# Side-chain replacements in a nanobody against a hemerythrin domain

The target is a hemerythrin domain-containing protein from a Tissierellia bacterium, and the sequence used here may be just one domain of it. The binding site lies on helices and mixes hydrophobic side chains with charged and polar ones.

Target sequence: MNISNLTRQHEEIRACMDNVLNYISKNNLADSAADIAKELNMLAGKLKIHLISENDFLYPDLLKSSNLKVKELAEAYMDEMTSIGDKFMKYKDNYNTKTKIESNVDAFIRDTKETFQLLEVRLNKEDKELYPKL

Starting nanobody (VHH): QVQLVESGGGSVQAGGSLRLSCAASGYTSSIRSTAWFRQAPGKGDERVAVITKFGLFTNYADSVKGRFTISQDNAKNTVYLQMNSLKPEDTALYYCASSDTMDTGSDFDNWGQGTQVTVSS

Co-folded model of the target and the binder:
Amino acid sequence: MNISNLTRQHEEIRACMDNVLNYISKNNLADSAADIAKELNMLAGKLKIHLISENDFLYPDLLKSSNLKVKELAEAYMDEMTSIGDKFMKYKDNYNTKTKIESNVDAFIRDTKETFQLLEVRLNKEDKELYPKL
Amino acid sequence: QVQLVESGGGSVQAGGSLRLSCAASGYTSSIRSTAWFRQAPGKGDERVAVITKFGLFTNYADSVKGRFTISQDNAKNTVYLQMNSLKPEDTALYYCASSDTMDTGSDFDNWGQGTQVTVSS
């Protein structure tokens, strides 16, 4: 697995997040809820592919690294990403249809803030701390 | 290459208000968060407020919470800091910074030169 493919997957995930945030920023959720649900389902698929790329192919090799710093980062990031992935999938299941989003708009916005911030922090750690060391 | 230019500073009596502007130019599509910082004598640098792209996330320093409001106008590529109920302790050089991530705990990449705010008793 090369880093440029992982970086591309990060940008695709960010693009989906940005599309959702842009819909929310228009303050027009009634017109956008179906499109938001579609973006959340697409984001879930892209995140799943990315987690497989990292957890099944990248991190196992990094955990065997003779570079102790890379190994420590890989251990920390792999555990963290499993937790974030689980939180995202629960969030996606709560809001993956127009009806679910419309039934509690305030909770949707709050949960989106929390979930997307966790993802952004995690992607940024890889982009800025881990990937450059590889 | 992003350029940030602050304006709106000046002198005001305690209890007064000012509105600062941070105008961005250049590759503004790369901006995913913008923050206001201040440097006051004896206190060092303090991040006062931050706002992310699309406006969903904002955060404030405890020292200004309830008195300052960060906002943005995307059409003008401008971020504002509305400062109300100003105190002499708010006297500082105020400057903005931008970043290419919505991780507001990360370092900022571009910095403005600043605008002076002076609050007299």

All structures and changes in binding described here are computed, and none has been measured. Residues are numbered sequentially along each chain, not by an antibody scheme.

At the start, the nanobody's CDR1 residue Arg32 forms salt bridges with the target's Asp18 and Glu120. In CDR2, Phe54, Leu56 and Phe57 cover the surface around the target's Leu21 and Lys113. CDR3 reaches the target's Glu120, Val121, Asn124 and Lys128. Each variant is made from the best design so far and compared with it.

## F57L/D103G

F57L/D103G likely disfavors complex formation, and strongly. Before the change, Phe57 in CDR2 rests against the target's Lys113 and Gln117, while Asp103 in CDR3 touches Val121 and hydrogen-bonds to Asn124. Leucine offers less flat surface, and glycine has no side chain. The variant cannot be placed reliably on the target, and the two effects cannot be separated here.

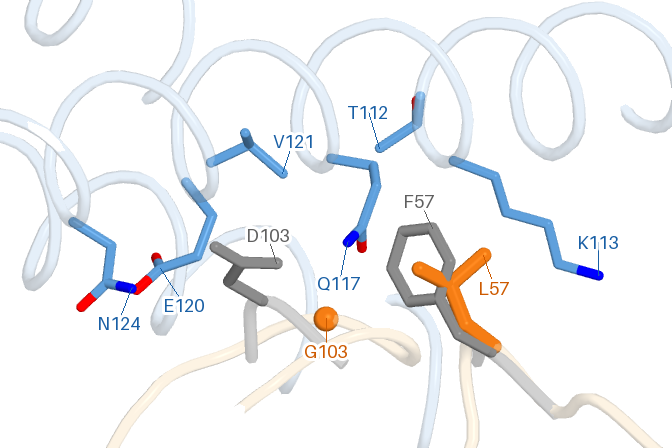
F57L/D103G overlaid on the earlier pose near Lys113, Gln117, Val121 and Asn124, with old side chains gray, new ones orange and target residues blue. Throughout, dashed lines are the polar contacts of just the one model drawn; the description keeps to bonds found in a majority of the models.

## F54L/T101S

F54L/T101S is probably a much worse binder. The nanobody's Phe54 lies across the target's Asp18, Leu21 and Asn22, and its Thr101 hydrogen-bonds to Glu120 while touching Asn124. Both replacements keep the general chemistry but shrink the side chain, which may loosen the fit. No dependable bound structure emerges.

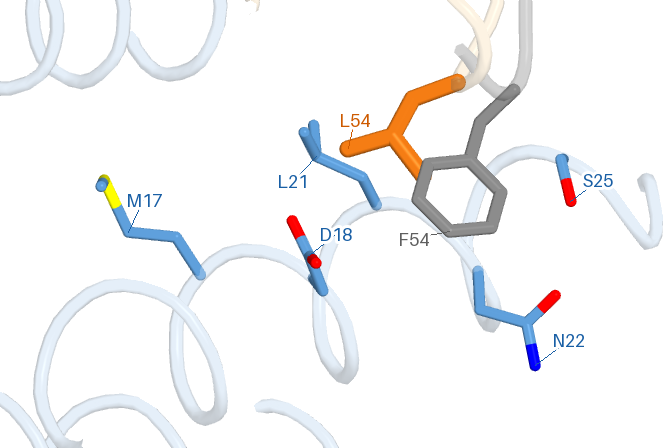
F54L overlaid on the earlier pose beside the target's Asp18, Leu21 and Asn22.

## D103G

With D103G alone, the nanobody is predicted to end up binding far worse, and its position on the target becomes uncertain. This replacement is therefore enough for a large loss without F57L. Glycine gives up the side-chain contacts with the target's Val121 and Asn124, and it may also make CDR3 more flexible and costlier to hold in place.

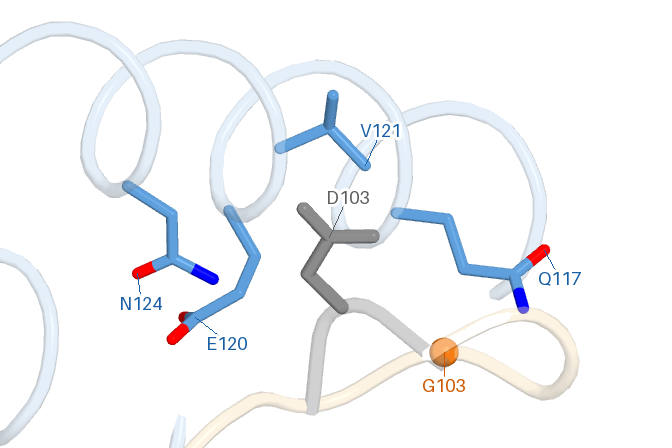
D103G with the target's Glu120, Val121 and Asn124.

## T101N

For T101N, predicted binding is far lower, with no reliable arrangement of the complex. Threonine at this CDR3 position hydrogen-bonds to the target's Glu120. Asparagine can also donate hydrogen bonds, but it is longer and lacks the β-branch, so it may fit the loop poorly in this particular design. The contacts do not settle the cause.

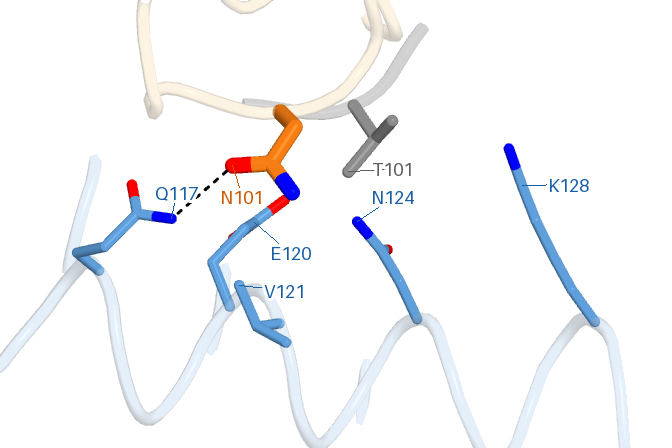
T101N with the target's Glu120, Asn124 and Lys128.

## R32G/F54N

The computation for R32G/F54N gives much weaker binding and no trustworthy placement. Glycine removes the CDR1 charge that pairs with the target's Asp18 and Glu120. Asparagine puts a small polar group where the CDR2 ring covered the target's Leu21. Either loss could be responsible.

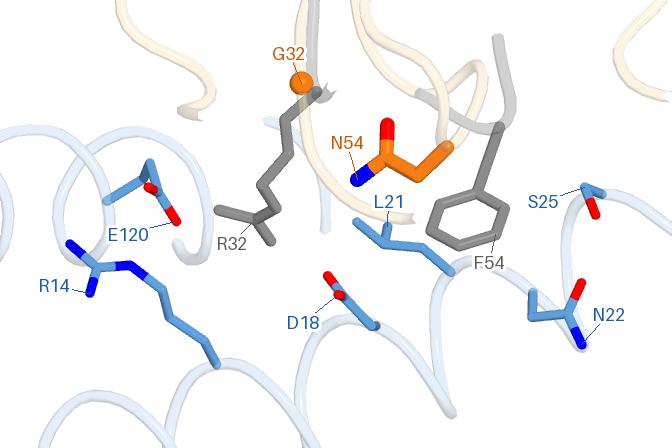
R32G/F54N overlaid on the earlier pose near the target's Arg14, Asp18, Leu21 and Glu120.

## F57W

F57W likely favors complex formation. Tryptophan keeps phenylalanine's contacts with the target's Lys113 and Gln117 and also reaches Leu21. The larger ring system plausibly buries more nonpolar surface, including the hydrocarbon stems of the lysine and glutamine. This variant becomes the best design so far.

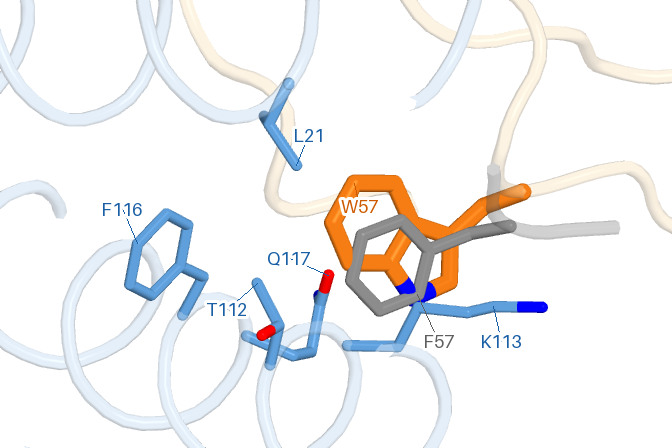
F57W with the target's Leu21, Lys113, Phe116 and Gln117.

## W57Y/D100E

W57Y/D100E is expected to be a far poorer binder, and its bound structure is left undetermined. Tyrosine's smaller ring may not span the target's Leu21, Lys113 and Gln117 as tryptophan does. In CDR3, glutamate keeps the charge of Asp100 but extends it, which could disturb the salt bridge to the target's Lys128. Neither effect is isolated, and Trp57 and Asp100 stay.

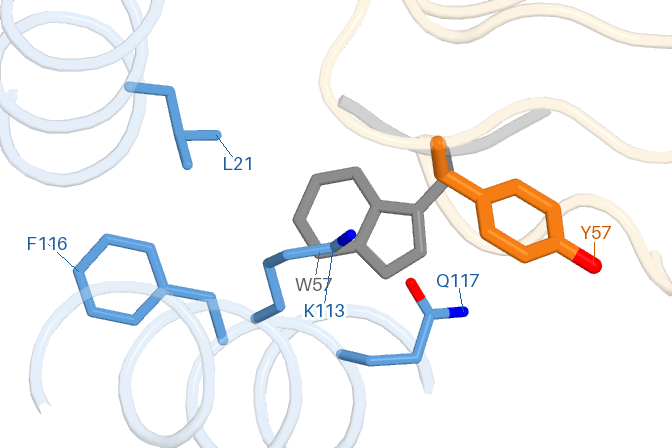
W57Y overlaid on the earlier pose beside the target's Leu21, Lys113 and Gln117.

## T104I

As for T104I, the nanobody is predicted to bind about as well as before. Threonine and isoleucine at this CDR3 position both only graze the target's Gln117, so exchanging a hydroxyl for more hydrocarbon probably matters little. The replacement is not adopted.

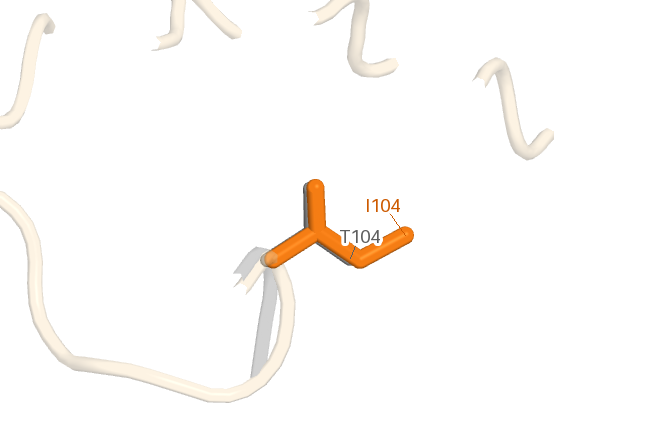
T104I, with no target residue close enough to be drawn.

## F54Y/S106N

For F54Y/S106N, modelled binding drops sharply, and the nanobody finds no convincing position. Tyrosine adds a hydroxyl to the ring that sits against the target's Asp18, Leu21 and Asn22, where there may be little room. Asparagine lengthens Ser106 in CDR3 and could misalign its hydrogen bond to the target's Asn124. Which matters more is unknown.

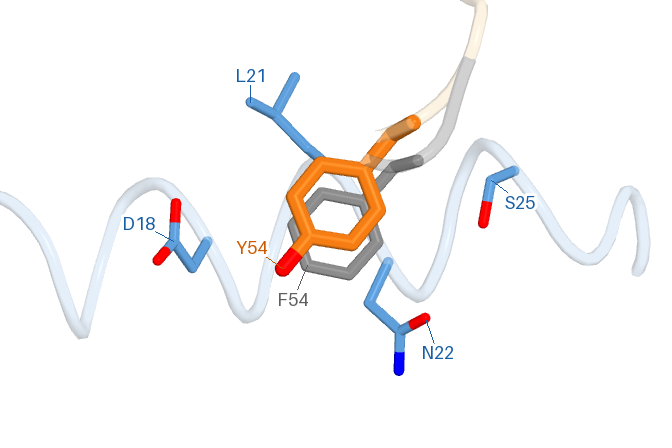
F54Y with the target's Asp18, Leu21, Asn22 and Ser25.

## M102Y/T104I

Tighter binding is computed for M102Y/T104I. In CDR3, Met102 touches the target's Leu21 and Glu120 and makes backbone hydrogen bonds to Gln117 and Glu120. Tyrosine preserves these and adds packing and a hydrogen bond with the target's Asp18. Ile104 remains at the margin and was neutral alone, so the gain probably comes from tyrosine, whose ring and hydroxyl suit a hydrophobic patch with an acidic edge.

Nearby, the nanobody's Arg32 trades its salt bridge with the target's Glu120 for one with Glu11, while Thr101 and Asp103 close in on Glu120. The nanobody's Leu56 loses contact with the target's Ile24 and its backbone hydrogen bond to Lys113. Both replacements are carried forward.

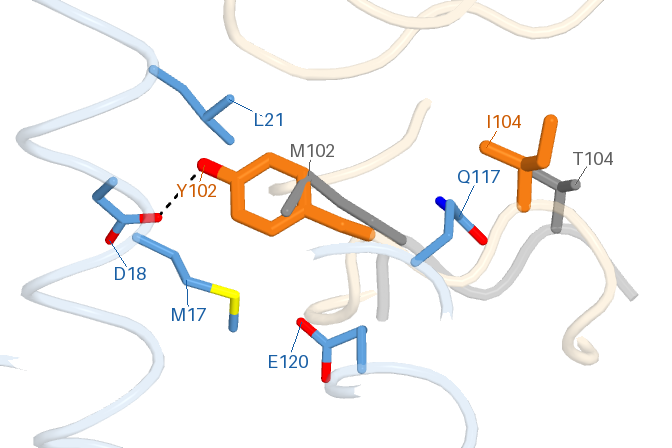
M102Y/T104I with the target's Met17, Asp18, Leu21, Gln117 and Glu120.

## T101D

T101D is likely to disfavor complex formation heavily, and no credible complex is obtained. The nanobody's Thr101 lies against the target's Glu120 and hydrogen-bonds to it. Aspartate would replace that donor with a negative charge beside another negative charge, so repulsion is a reasonable explanation.

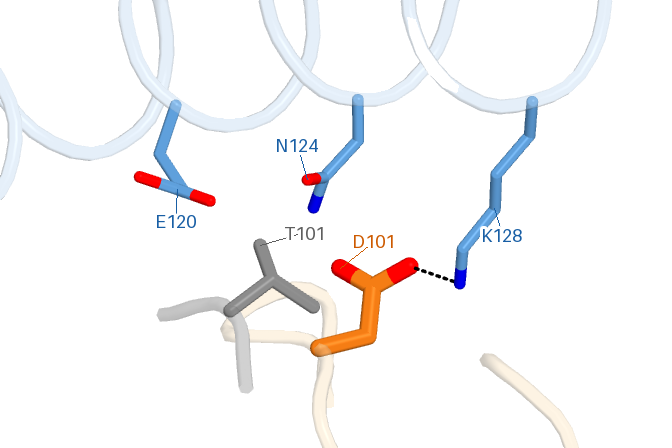
T101D with the target's Glu120, Asn124 and Lys128.

## R32L/L56V

R32L/L56V probably makes a much weaker binder, one that cannot be positioned with confidence. Leucine cannot reproduce the salt bridges from Arg32 to the target's Glu11 and Asp18. Valine is shorter than Leu56 and may fall short of the target's Leu21 and Lys113. The result does not apportion the loss between them.

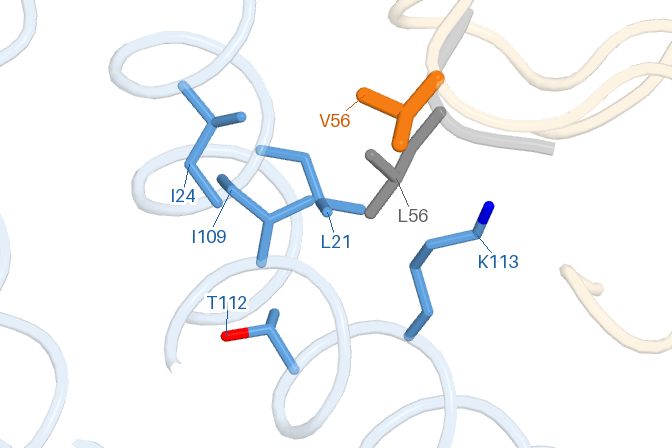
L56V overlaid on the earlier pose near the target's Leu21, Ile24 and Lys113.

## R32G

With R32G alone, the nanobody ends up with far worse predicted binding and no well-defined place on the target. Arg32 rests against the target's Arg14, so removing it might relieve repulsion between like charges. The result suggests that its packing and its salt bridges to the target's Glu11 and Asp18 outweigh that cost, although glycine may also loosen CDR1.

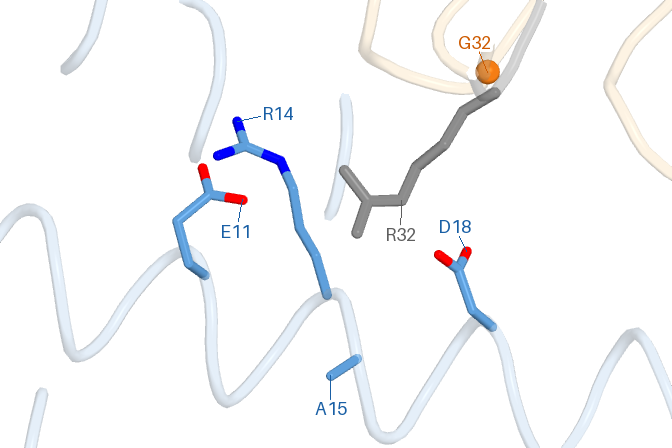
R32G with the target's Glu11, Arg14, Ala15 and Asp18.

## F54L/D100W

For F54L/D100W, predicted binding is much lower. Leu54 still touches the target's Leu21 and Asn22, but loses the contacts that phenylalanine now makes with Asp18 and Ser25. Position 100 only brushes the target's Arg14, whether it holds aspartate or tryptophan. The nanobody's Leu56 regains its backbone hydrogen bond to the target's Lys113, without rescuing the variant. The reduced coverage at position 54 is a plausible cause, but an effect of tryptophan on CDR3 cannot be excluded.

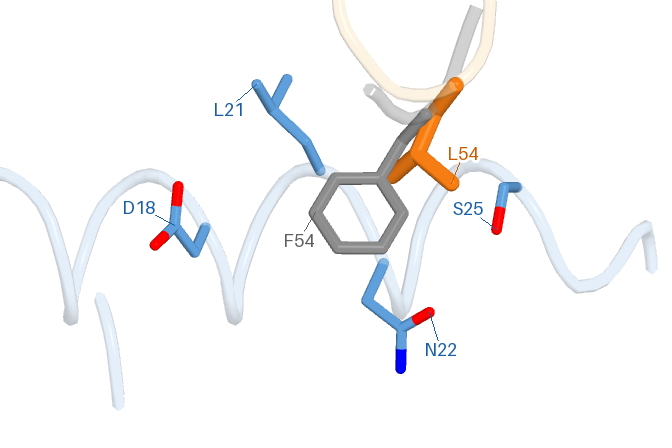
F54L with the target's Asp18, Leu21, Asn22 and Ser25.

## T101I/S106R

Much weaker binding is computed for T101I/S106R. Ile101 still lies against the target's Glu120 and Asn124 but lacks threonine's hydrogen bond to Glu120. Arg106 gives up serine's hydrogen bond to Asn124 and finds no lasting partner. The nanobody's Trp57 also loses the target's Gln117, and its Asp103 loses Glu120 and Val121, although Leu56 recovers its backbone bond to Lys113. Together these changes suggest that the small polar residues help seat the loops.

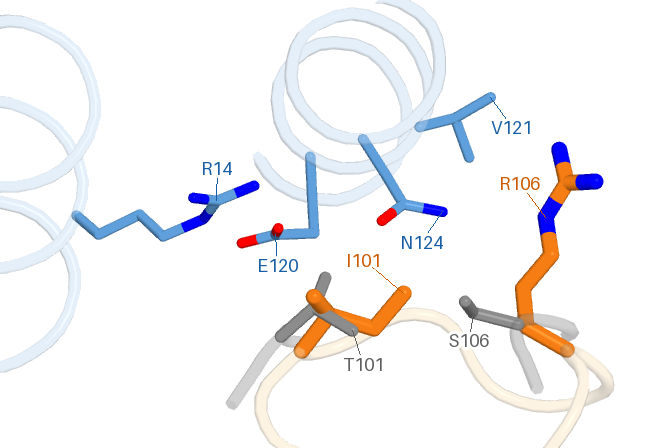
T101I/S106R with the target's Arg14, Glu120, Val121 and Asn124.

## T101N/I104M

T101N/I104M likely promotes complex formation. Asn101 stays against the target's Glu120 but hydrogen-bonds to Asn124 instead. Whereas Ile104 hardly reaches the target's Gln117, the flexible, unbranched Met104 lies against it and adds a backbone hydrogen bond.

T101N alone gave a large predicted loss in the starting design, so its effect appears to depend on its surroundings, which now include Trp57, Tyr102 and Met104. Neither replacement is tested alone in this setting, and the credit belongs to the pair. Both are kept.

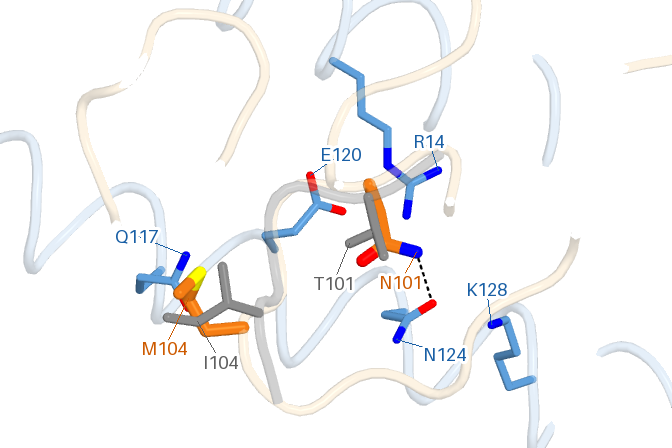
T101N/I104M with the target's Gln117, Glu120 and Asn124.

## R32S/N101L

R32S/N101L is probably a far worse binder, and no reliable complex is modelled. Serine lacks the charge and reach to pair with the target's Glu11 and Asp18, and leucine's side chain cannot hydrogen-bond to Asn124. The loss agrees with the earlier removal of Arg32, so it says little about Leu101 itself. Neither replacement is kept.

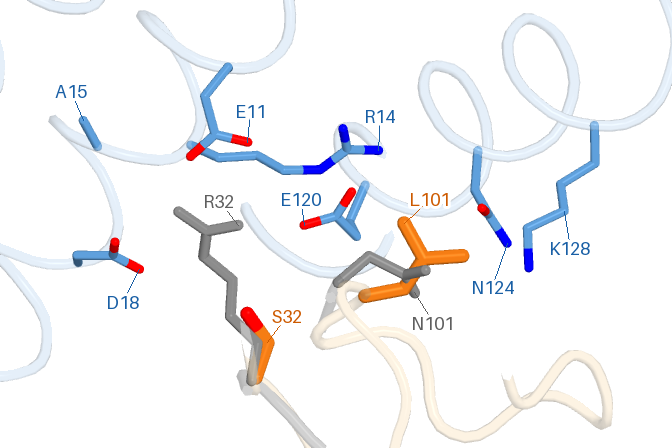
R32S/N101L overlaid on the earlier pose near the target's Glu11, Asp18, Glu120 and Asn124.

## The resulting design

The best design overall differs from the start by F57W/T101N/M102Y/T104M. It is predicted to bind far better, and its interface is modelled with confidence.

Final nanobody: QVQLVESGGGSVQAGGSLRLSCAASGYTSSIRSTAWFRQAPGKGDERVAVITKFGLWTNYADSVKGRFTISQDNAKNTVYLQMNSLKPEDTALYYCASSDNYDMGSDFDNWGQGTQVTVSS

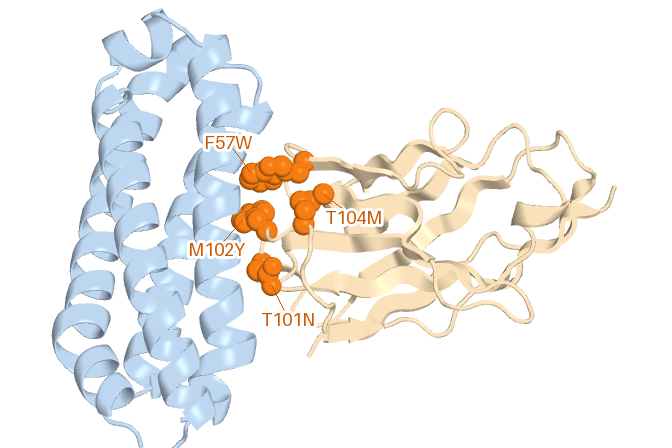
The whole final complex, with the target pale blue, the nanobody pale orange and the side chains that differ from the start as orange spheres.

## What this target wants from a binder

The predictions favor large hydrophobic side chains around the target's Leu21, supplied by the nanobody's Phe54, Leu56, Trp57 and Tyr102. In the final model, Trp57 also reaches the target's Phe116 and hydrogen-bonds to the backbone of Lys113, while Tyr102 touches Met17 and hydrogen-bonds to Asp18. Every variant that alters Phe54 or Leu56 is predicted to bind far worse, though each carries a second replacement.

Around this core, the predictions favor matched polar groups. Position 32 calls for a long, positive side chain to pair with the target's Glu11 and Asp18. The target's Asn124 takes hydrogen bonds from the nanobody's Asn101, Asp103 and Ser106, and its Lys128 pairs with the nanobody's Asp109. Position 101 does best with a neutral hydrogen-bond donor, either threonine or asparagine depending on its neighbors, with asparagine succeeding alongside Met104 against the target's Gln117.

The predictions argue against removing Arg32, reducing Asp103 to glycine or placing a negative charge at position 101 beside the target's Glu120. With less certainty, they also discourage shrinking the CDR2 side chains or enlarging Ser106.